Scientist: The target is dTDP-4-dehydrorhamnose 3,5-epimerase from a Marinimicrobia bacterium: MRRDEDGYNGFGEAYFSTVDQGEIKAWKKHRTMYCNLVVIEGEVKFNLFDDRQTSQTQSQNMSLLLSRNNYARLTIPPHIWFGFKGLGQNNVILNMASLIYDPEEVINLHLNNSIIPNIDW

The starting binder is a nanobody: QVQLVESGGGLVQVGGSLRLSCVVSGSVSSKYYIGWYRQAPGKRREMVADISYSGKTFYAGSVKGRFTISRDNAKKTSYLQMNNVKPEDTGVYYCRLYDNDSYWGQGTQVTVSS

Modelled complex:
Amino acid sequence: MRRDEDGYNGFGEAYFSTVDQGEIKAWKKHRTMYCNLVVIEGEVKFNLFDDRQTSQTQSQNMSLLLSRNNYARLTIPPHIWFGFKGLGQNNVILNMASLIYDPEEVINLHLNNSIIPNIDW
Amino acid sequence: QVQLVESGGGLVQVGGSLRLSCVVSGSVSSKYYIGWYRQAPGKRREMVADISYSGKTFYAGSVKGRFTISRDNAKKTSYLQMNNVKPEDTGVYYCRLYDNDSYWGQGTQVTVSS
Repeated sequence: MRRDEDGYNGFGEAYFSTVDQGEIKAWKKHRTMYCNLVVIEGEVKFNLFDDRQTSQTQSQNMSLLLSRNNYARLTIPPHIWFGFKGLGQNNVILNMASLIYDPEEVINLHLNNSIIPNIDW
Repeated sequence: QVQLVESGGGLVQVGGSLRLSCVVSGSVSSKYYIGWYRQAPGKRREMVADISYSGKTFYAGSVKGRFTISRDNAKKTSYLQMNNVKPEDTGVYYCRLYDNDSYWGQGTQVTVSS
């Protein structure tokens, strides 16, 4: 990621995350942090949900599969709920965060919370 | 059983001030987040400000420097101090709480007149 690319909003830290096959890590929302994610090993399904809309007729979610064979850099801006599921045997995500770690930056909801509809994982 | 009740809305002149309150009732943890959102007619509900359980604040760019969010944990209450209000601040203001689930208040109308 270059500082002159779309999705760059400063650099705080970079780290690798793993997710086991079939494991779901959701739901997370950052208060001010931008995440730029790349799947460097395996295959990972991402689900994003924007709960700021009030319309009942408009989709507020997005799903995508990323891997080395379907390679892209995913930018998750602040205020967007996201989660991910490991599909490969070994799944590794590079996270390029715009802020250094702060445990109060992330807000968590249960998978079966009252505001994010049931999503196929 | 978590409920949120906003109050303090009303009519305010351009450049004036108004203070909104959100009272939380029911069982919540010590680590709940609370925020304020607003919705103008015909527009999406947008985040205005939020405050973490230790008091760390965030503001939307359109209100930064004019609005102040605060919380009183003993009273389970959040405040939104709105200063130097503008016509674009008109809308229904909602408080929202996150504590492993999410809850909305009923909203309070703010109308900025010239």

How does it sit?

Colleague: All structures and binding effects here are computed, not measured. Numbering runs sequentially along each chain, without an antibody scheme.

In the binder's CDR2, D50 and K56 form salt bridges with target R31 and D102, while S52 and S54 hydrogen-bond to target E104. CDR1's Y33 rests against target R31, E104 and I107. In CDR3, R96 pairs with target D51, and Y98 lies against target W81 and I107 while hydrogen-bonding to K29.

Scientist: What does S52->T/N100->G do?

Colleague: It comes out ahead in the prediction, and both substitutions carry forward. Threonine keeps the hydrogen bond and packing with target E104. In CDR3, glycine gives up packing against target H110 but preserves their backbone hydrogen bond. Elsewhere, binder Y37 gains a hydrogen bond to target K29, while binder Y33 loses its bonds to the target backbone. Neither substitution can be credited alone.

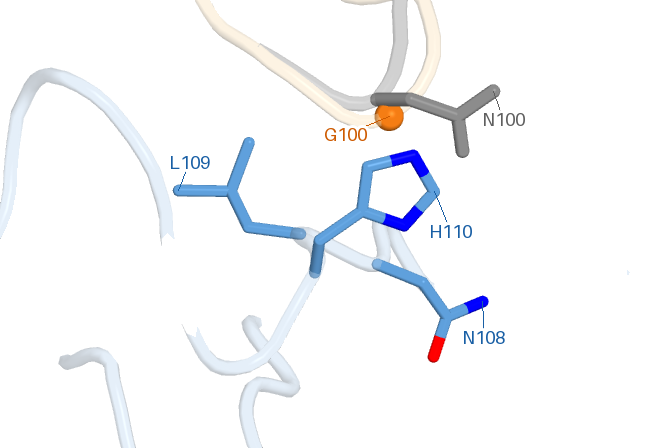
N100->G beside target H110, with the old side chain gray, the new residue orange and target residues blue. In every panel, a dashed line is a polar contact in that particular model; the text goes by what most predictions agree on, which may be fewer bonds.

Scientist: And Y33->M/S102->L?

Colleague: That design is predicted to bind far worse. Y33 was touching target R31 and I107, and CDR3's S102 target S114 and I115. No reliable placement emerges, so the cause is unclear.

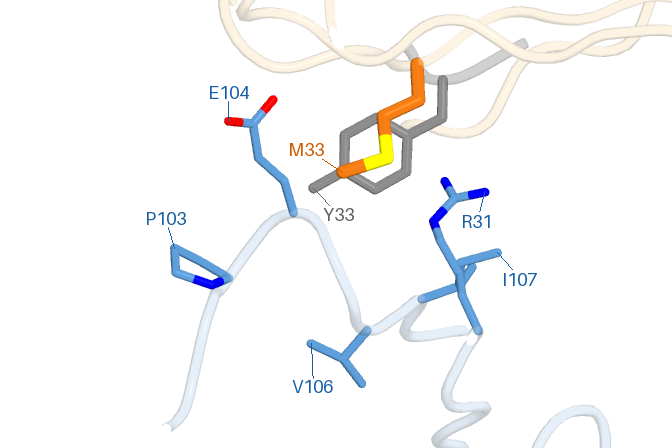
Y33->M near target R31, E104 and I107.

Scientist: How about F58->L/S102->T?

Colleague: It falls behind the best design so far in the prediction. In CDR2, leucine keeps phenylalanine's contact with target R31 but trades E105 for T32. Threonine retains serine's contacts and adds target L109. Framework contacts with target K29, D50 and H79 disappear, which may outweigh the gains.

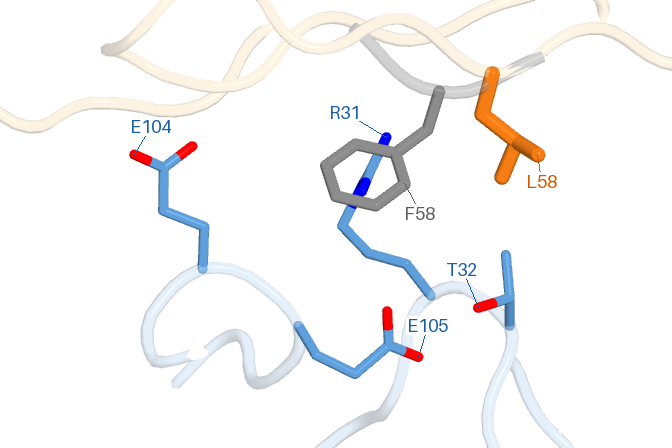
F58->L among target R31, T32 and E105.

Scientist: What happens with K56->E?

Colleague: It is expected to reduce affinity sharply. Lysine formed a salt bridge with target D102, and the variant has no dependable pose. Glutamate would bring negative charge beside target D102 and E104, so repulsion is a likely reason.

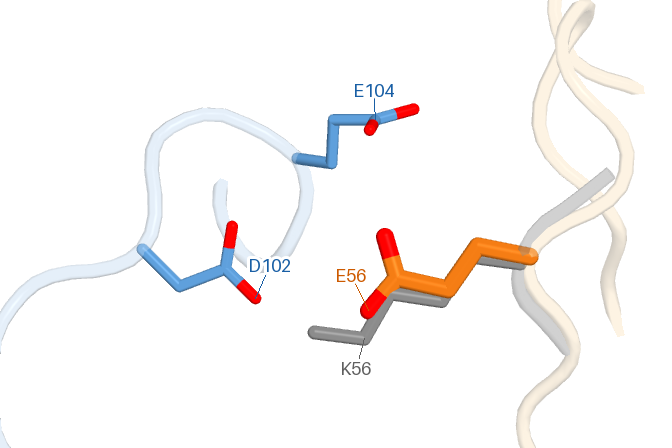
K56->E overlaid on the earlier pose, near target D102 and E104.

Scientist: And Y33->I?

Colleague: This is predicted to bind far better and becomes the best design so far. Isoleucine keeps the contact with target I107 and drops the one with R31, while binder K56 replaces T52 in packing against target E104. A compact, branched hydrophobic side chain may suit I107 better than a bulky ring, though the contacts hardly explain so large a gain.

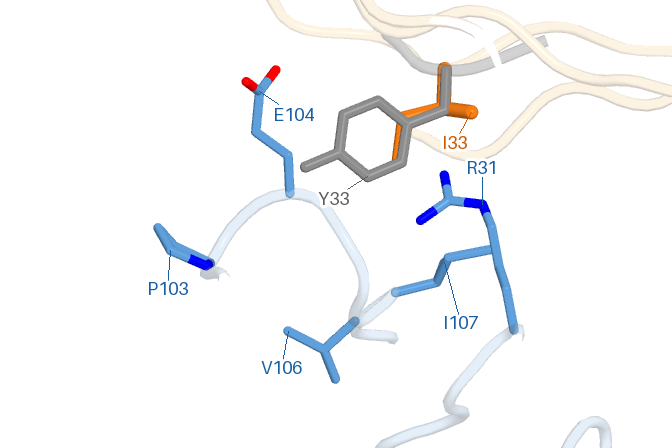
Y33->I beside target R31 and I107.

Scientist: What about D50->Y/K56->R?

Colleague: The pair is predicted to be severely damaging. These binder positions held salt bridges to target R31 and D102, and no trustworthy arrangement replaces them. Tyrosine removes a charge and adds bulk, while arginine stays positive but changes shape. Either could be responsible.

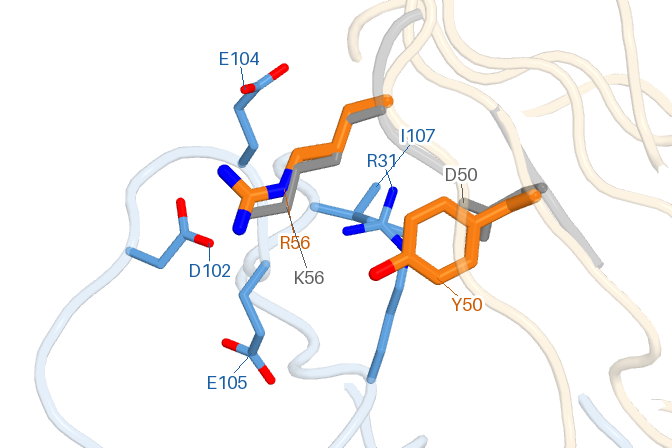
D50->Y/K56->R on the earlier pose, with target R31, D102 and E104.

Scientist: How does D50->S/D99->Y fare?

Colleague: It comes out far behind in the prediction. Serine cannot reproduce binder D50's salt bridge with target R31, whereas CDR3's D99 only grazed target H110. That suggests the lost charge matters, but the pose is uncertain and the tyrosine may also interfere.

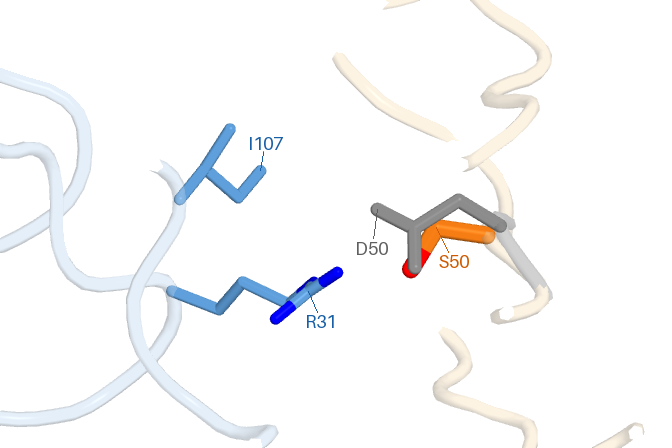
D50->S superimposed on the earlier pose, near target R31 and I107.

Scientist: And R96->H/D101->H?

Colleague: Much weaker binding is predicted. R96 paired with target D51, despite sitting near the positive K29, and CDR3's D101 hydrogen-bonded to target S114. Mostly neutral histidines probably replace neither well, though no credible complex shows what they do.

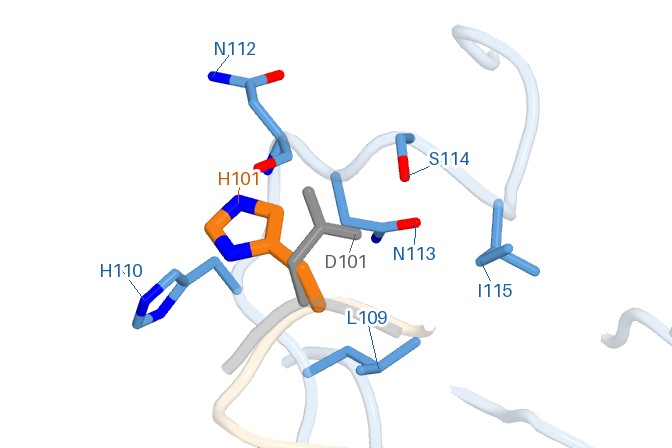
D101->H on the earlier pose, beside target N113 and S114.

Scientist: What follows from S54->K/F58->Q?

Colleague: It is expected to reduce affinity greatly. Lysine touches target E104 but loses serine's hydrogen bond to it. Glutamine bonds to target R31's backbone and touches T32, giving up the ring's packing on E104 and E105. An opposite charge near E104 apparently does not compensate for these losses.

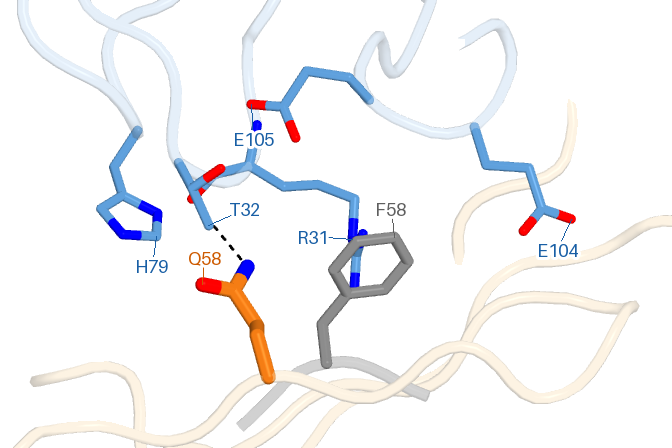
F58->Q among target R31, T32, E104 and E105.

Scientist: And T52->Y/F58->N?

Colleague: This design lands far behind in the prediction. T52 hydrogen-bonded to target E104, and F58 covered target R31, E104 and E105. With no settled pose, I can only infer that tyrosine crowds its site or asparagine offers too little surface.

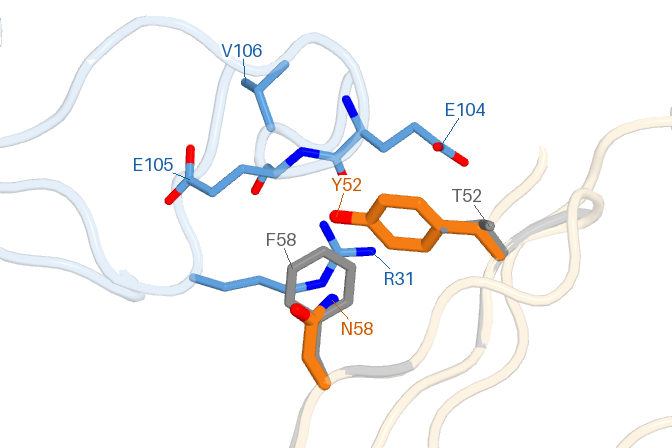
T52->Y/F58->N overlaid on the earlier pose, near target R31, E104 and E105.

Scientist: What about D50->N/Y98->L?

Colleague: It is predicted to bind much worse. Asparagine resembles aspartate but lacks the charge that paired with target R31. Leucine lacks the hydroxyl and ring that met target K29, W81 and I107. The new contacts cannot be assigned reliably.

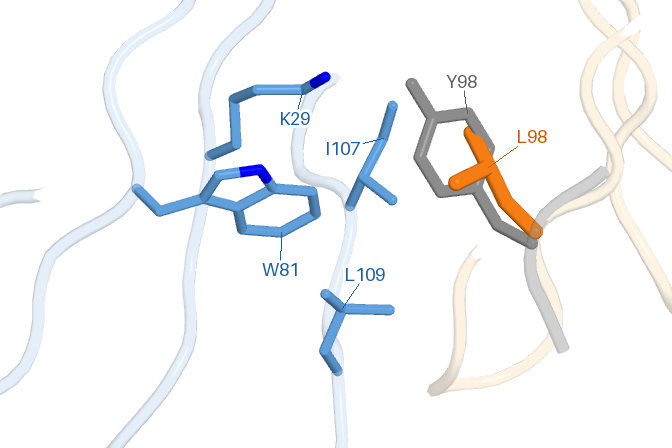
Y98->L on the earlier pose, with target K29, W81 and I107.

Scientist: And Y98->L alone?

Colleague: That too is predicted to be highly damaging. Leucine only brushes target I107 and L109, losing the W81 packing and K29 hydrogen bond. Binder Y37 also lets go of K29. This site seems to need tyrosine's reach and polar tip, beyond simple hydrophobicity.

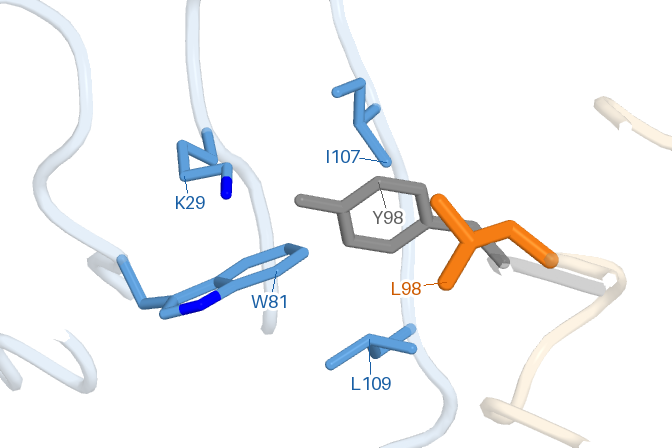
Y98->L among target K29, W81, I107 and L109.

Scientist: How does R96->K/G100->A compare?

Colleague: It trails the best design so far by a wide margin in the prediction. Lysine keeps the charge but may not meet target D51 as arginine did. Alanine may restrict the backbone that bonded to target H110. Without a convincing pose, both remain guesses.

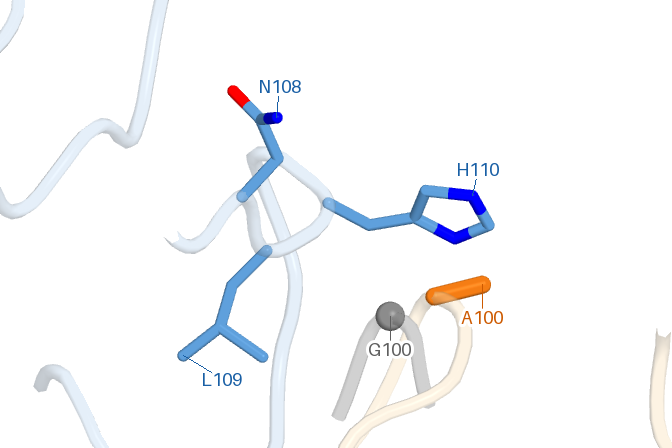
G100->A near target N108, L109 and H110.

Scientist: And F58->L/Y98->S?

Colleague: A large drop in affinity is expected. Both rings go, one from target R31, E104 and E105, the other from W81 and I107. Lost packing is a plausible cause, although the binder's placement is unresolved.

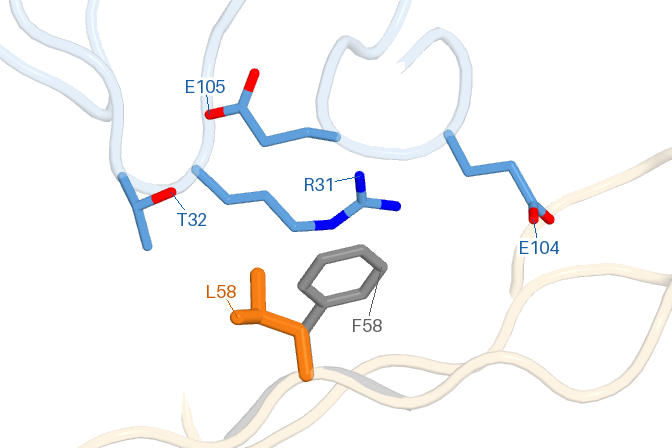
F58->L superimposed on the earlier pose, near target R31, E104 and E105.

Scientist: What does G100->E do?

Colleague: It is predicted to bind far worse. Glutamate keeps the backbone hydrogen bond with target H110 and even adds packing there, so those contacts do not explain the result. Perhaps the loop benefits from glycine's flexibility, or suffers from another acid between binder D99 and D101.

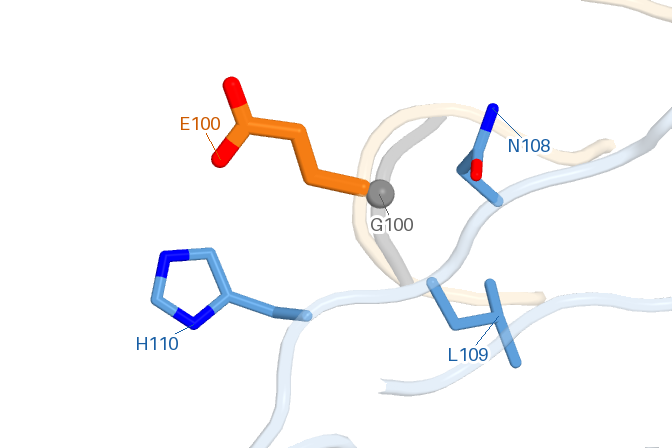
G100->E beside target N108, L109 and H110.

Scientist: And Y98->S by itself?

Colleague: It comes out far behind in the prediction, with no clear binding arrangement. Serine has a hydroxyl but is probably too short to reach target K29 or cover W81 and I107. Like leucine, it supplies only part of tyrosine's chemistry.

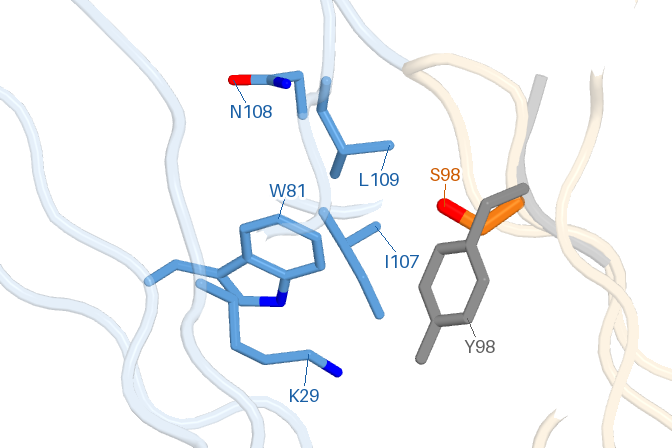
Y98->S on the earlier pose, near target K29, W81 and I107.

Scientist: Which design is best overall?

Colleague: The one carrying Y33->I/S52->T/N100->G, which has a confidently modelled interface and is predicted to bind far better than the start: QVQLVESGGGLVQVGGSLRLSCVVSGSVSSKYIIGWYRQAPGKRREMVADITYSGKTFYAGSVKGRFTISRDNAKKTSYLQMNNVKPEDTGVYYCRLYDGDSYWGQGTQVTVSS

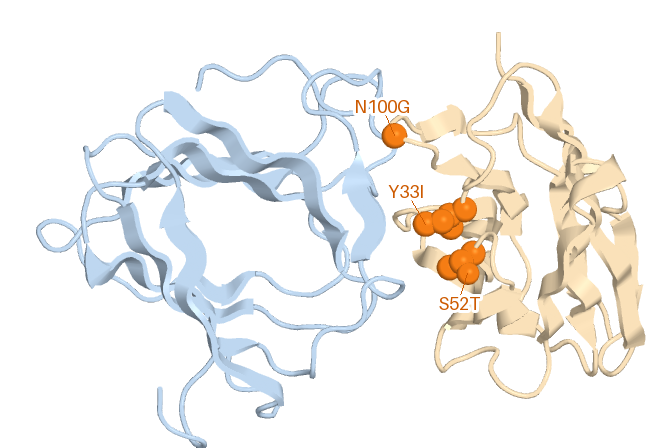
The final complex, with the target pale blue, the binder pale orange and Y33->I/S52->T/N100->G as orange spheres.

Scientist: What does this target want from a binder?

Colleague: Single substitutions give the clearest evidence. The predictions favor isoleucine at binder position 33 against target I107, positive lysine at 56 facing D102, tyrosine at 98 spanning K29, W81 and I107, and glycine over glutamate at 100 beside H110.

Less directly, paired substitutions support an acid at binder position 50 for target R31, small hydroxyl side chains at 52 and 54 for E104, an aromatic ring at 58, arginine at 96 for D51, and aspartate at 101 for S114.

The predictions argue against reversing the charge at 56, shrinking Y98 or disturbing the salt bridges, and an extra contact does not by itself mean better predicted binding.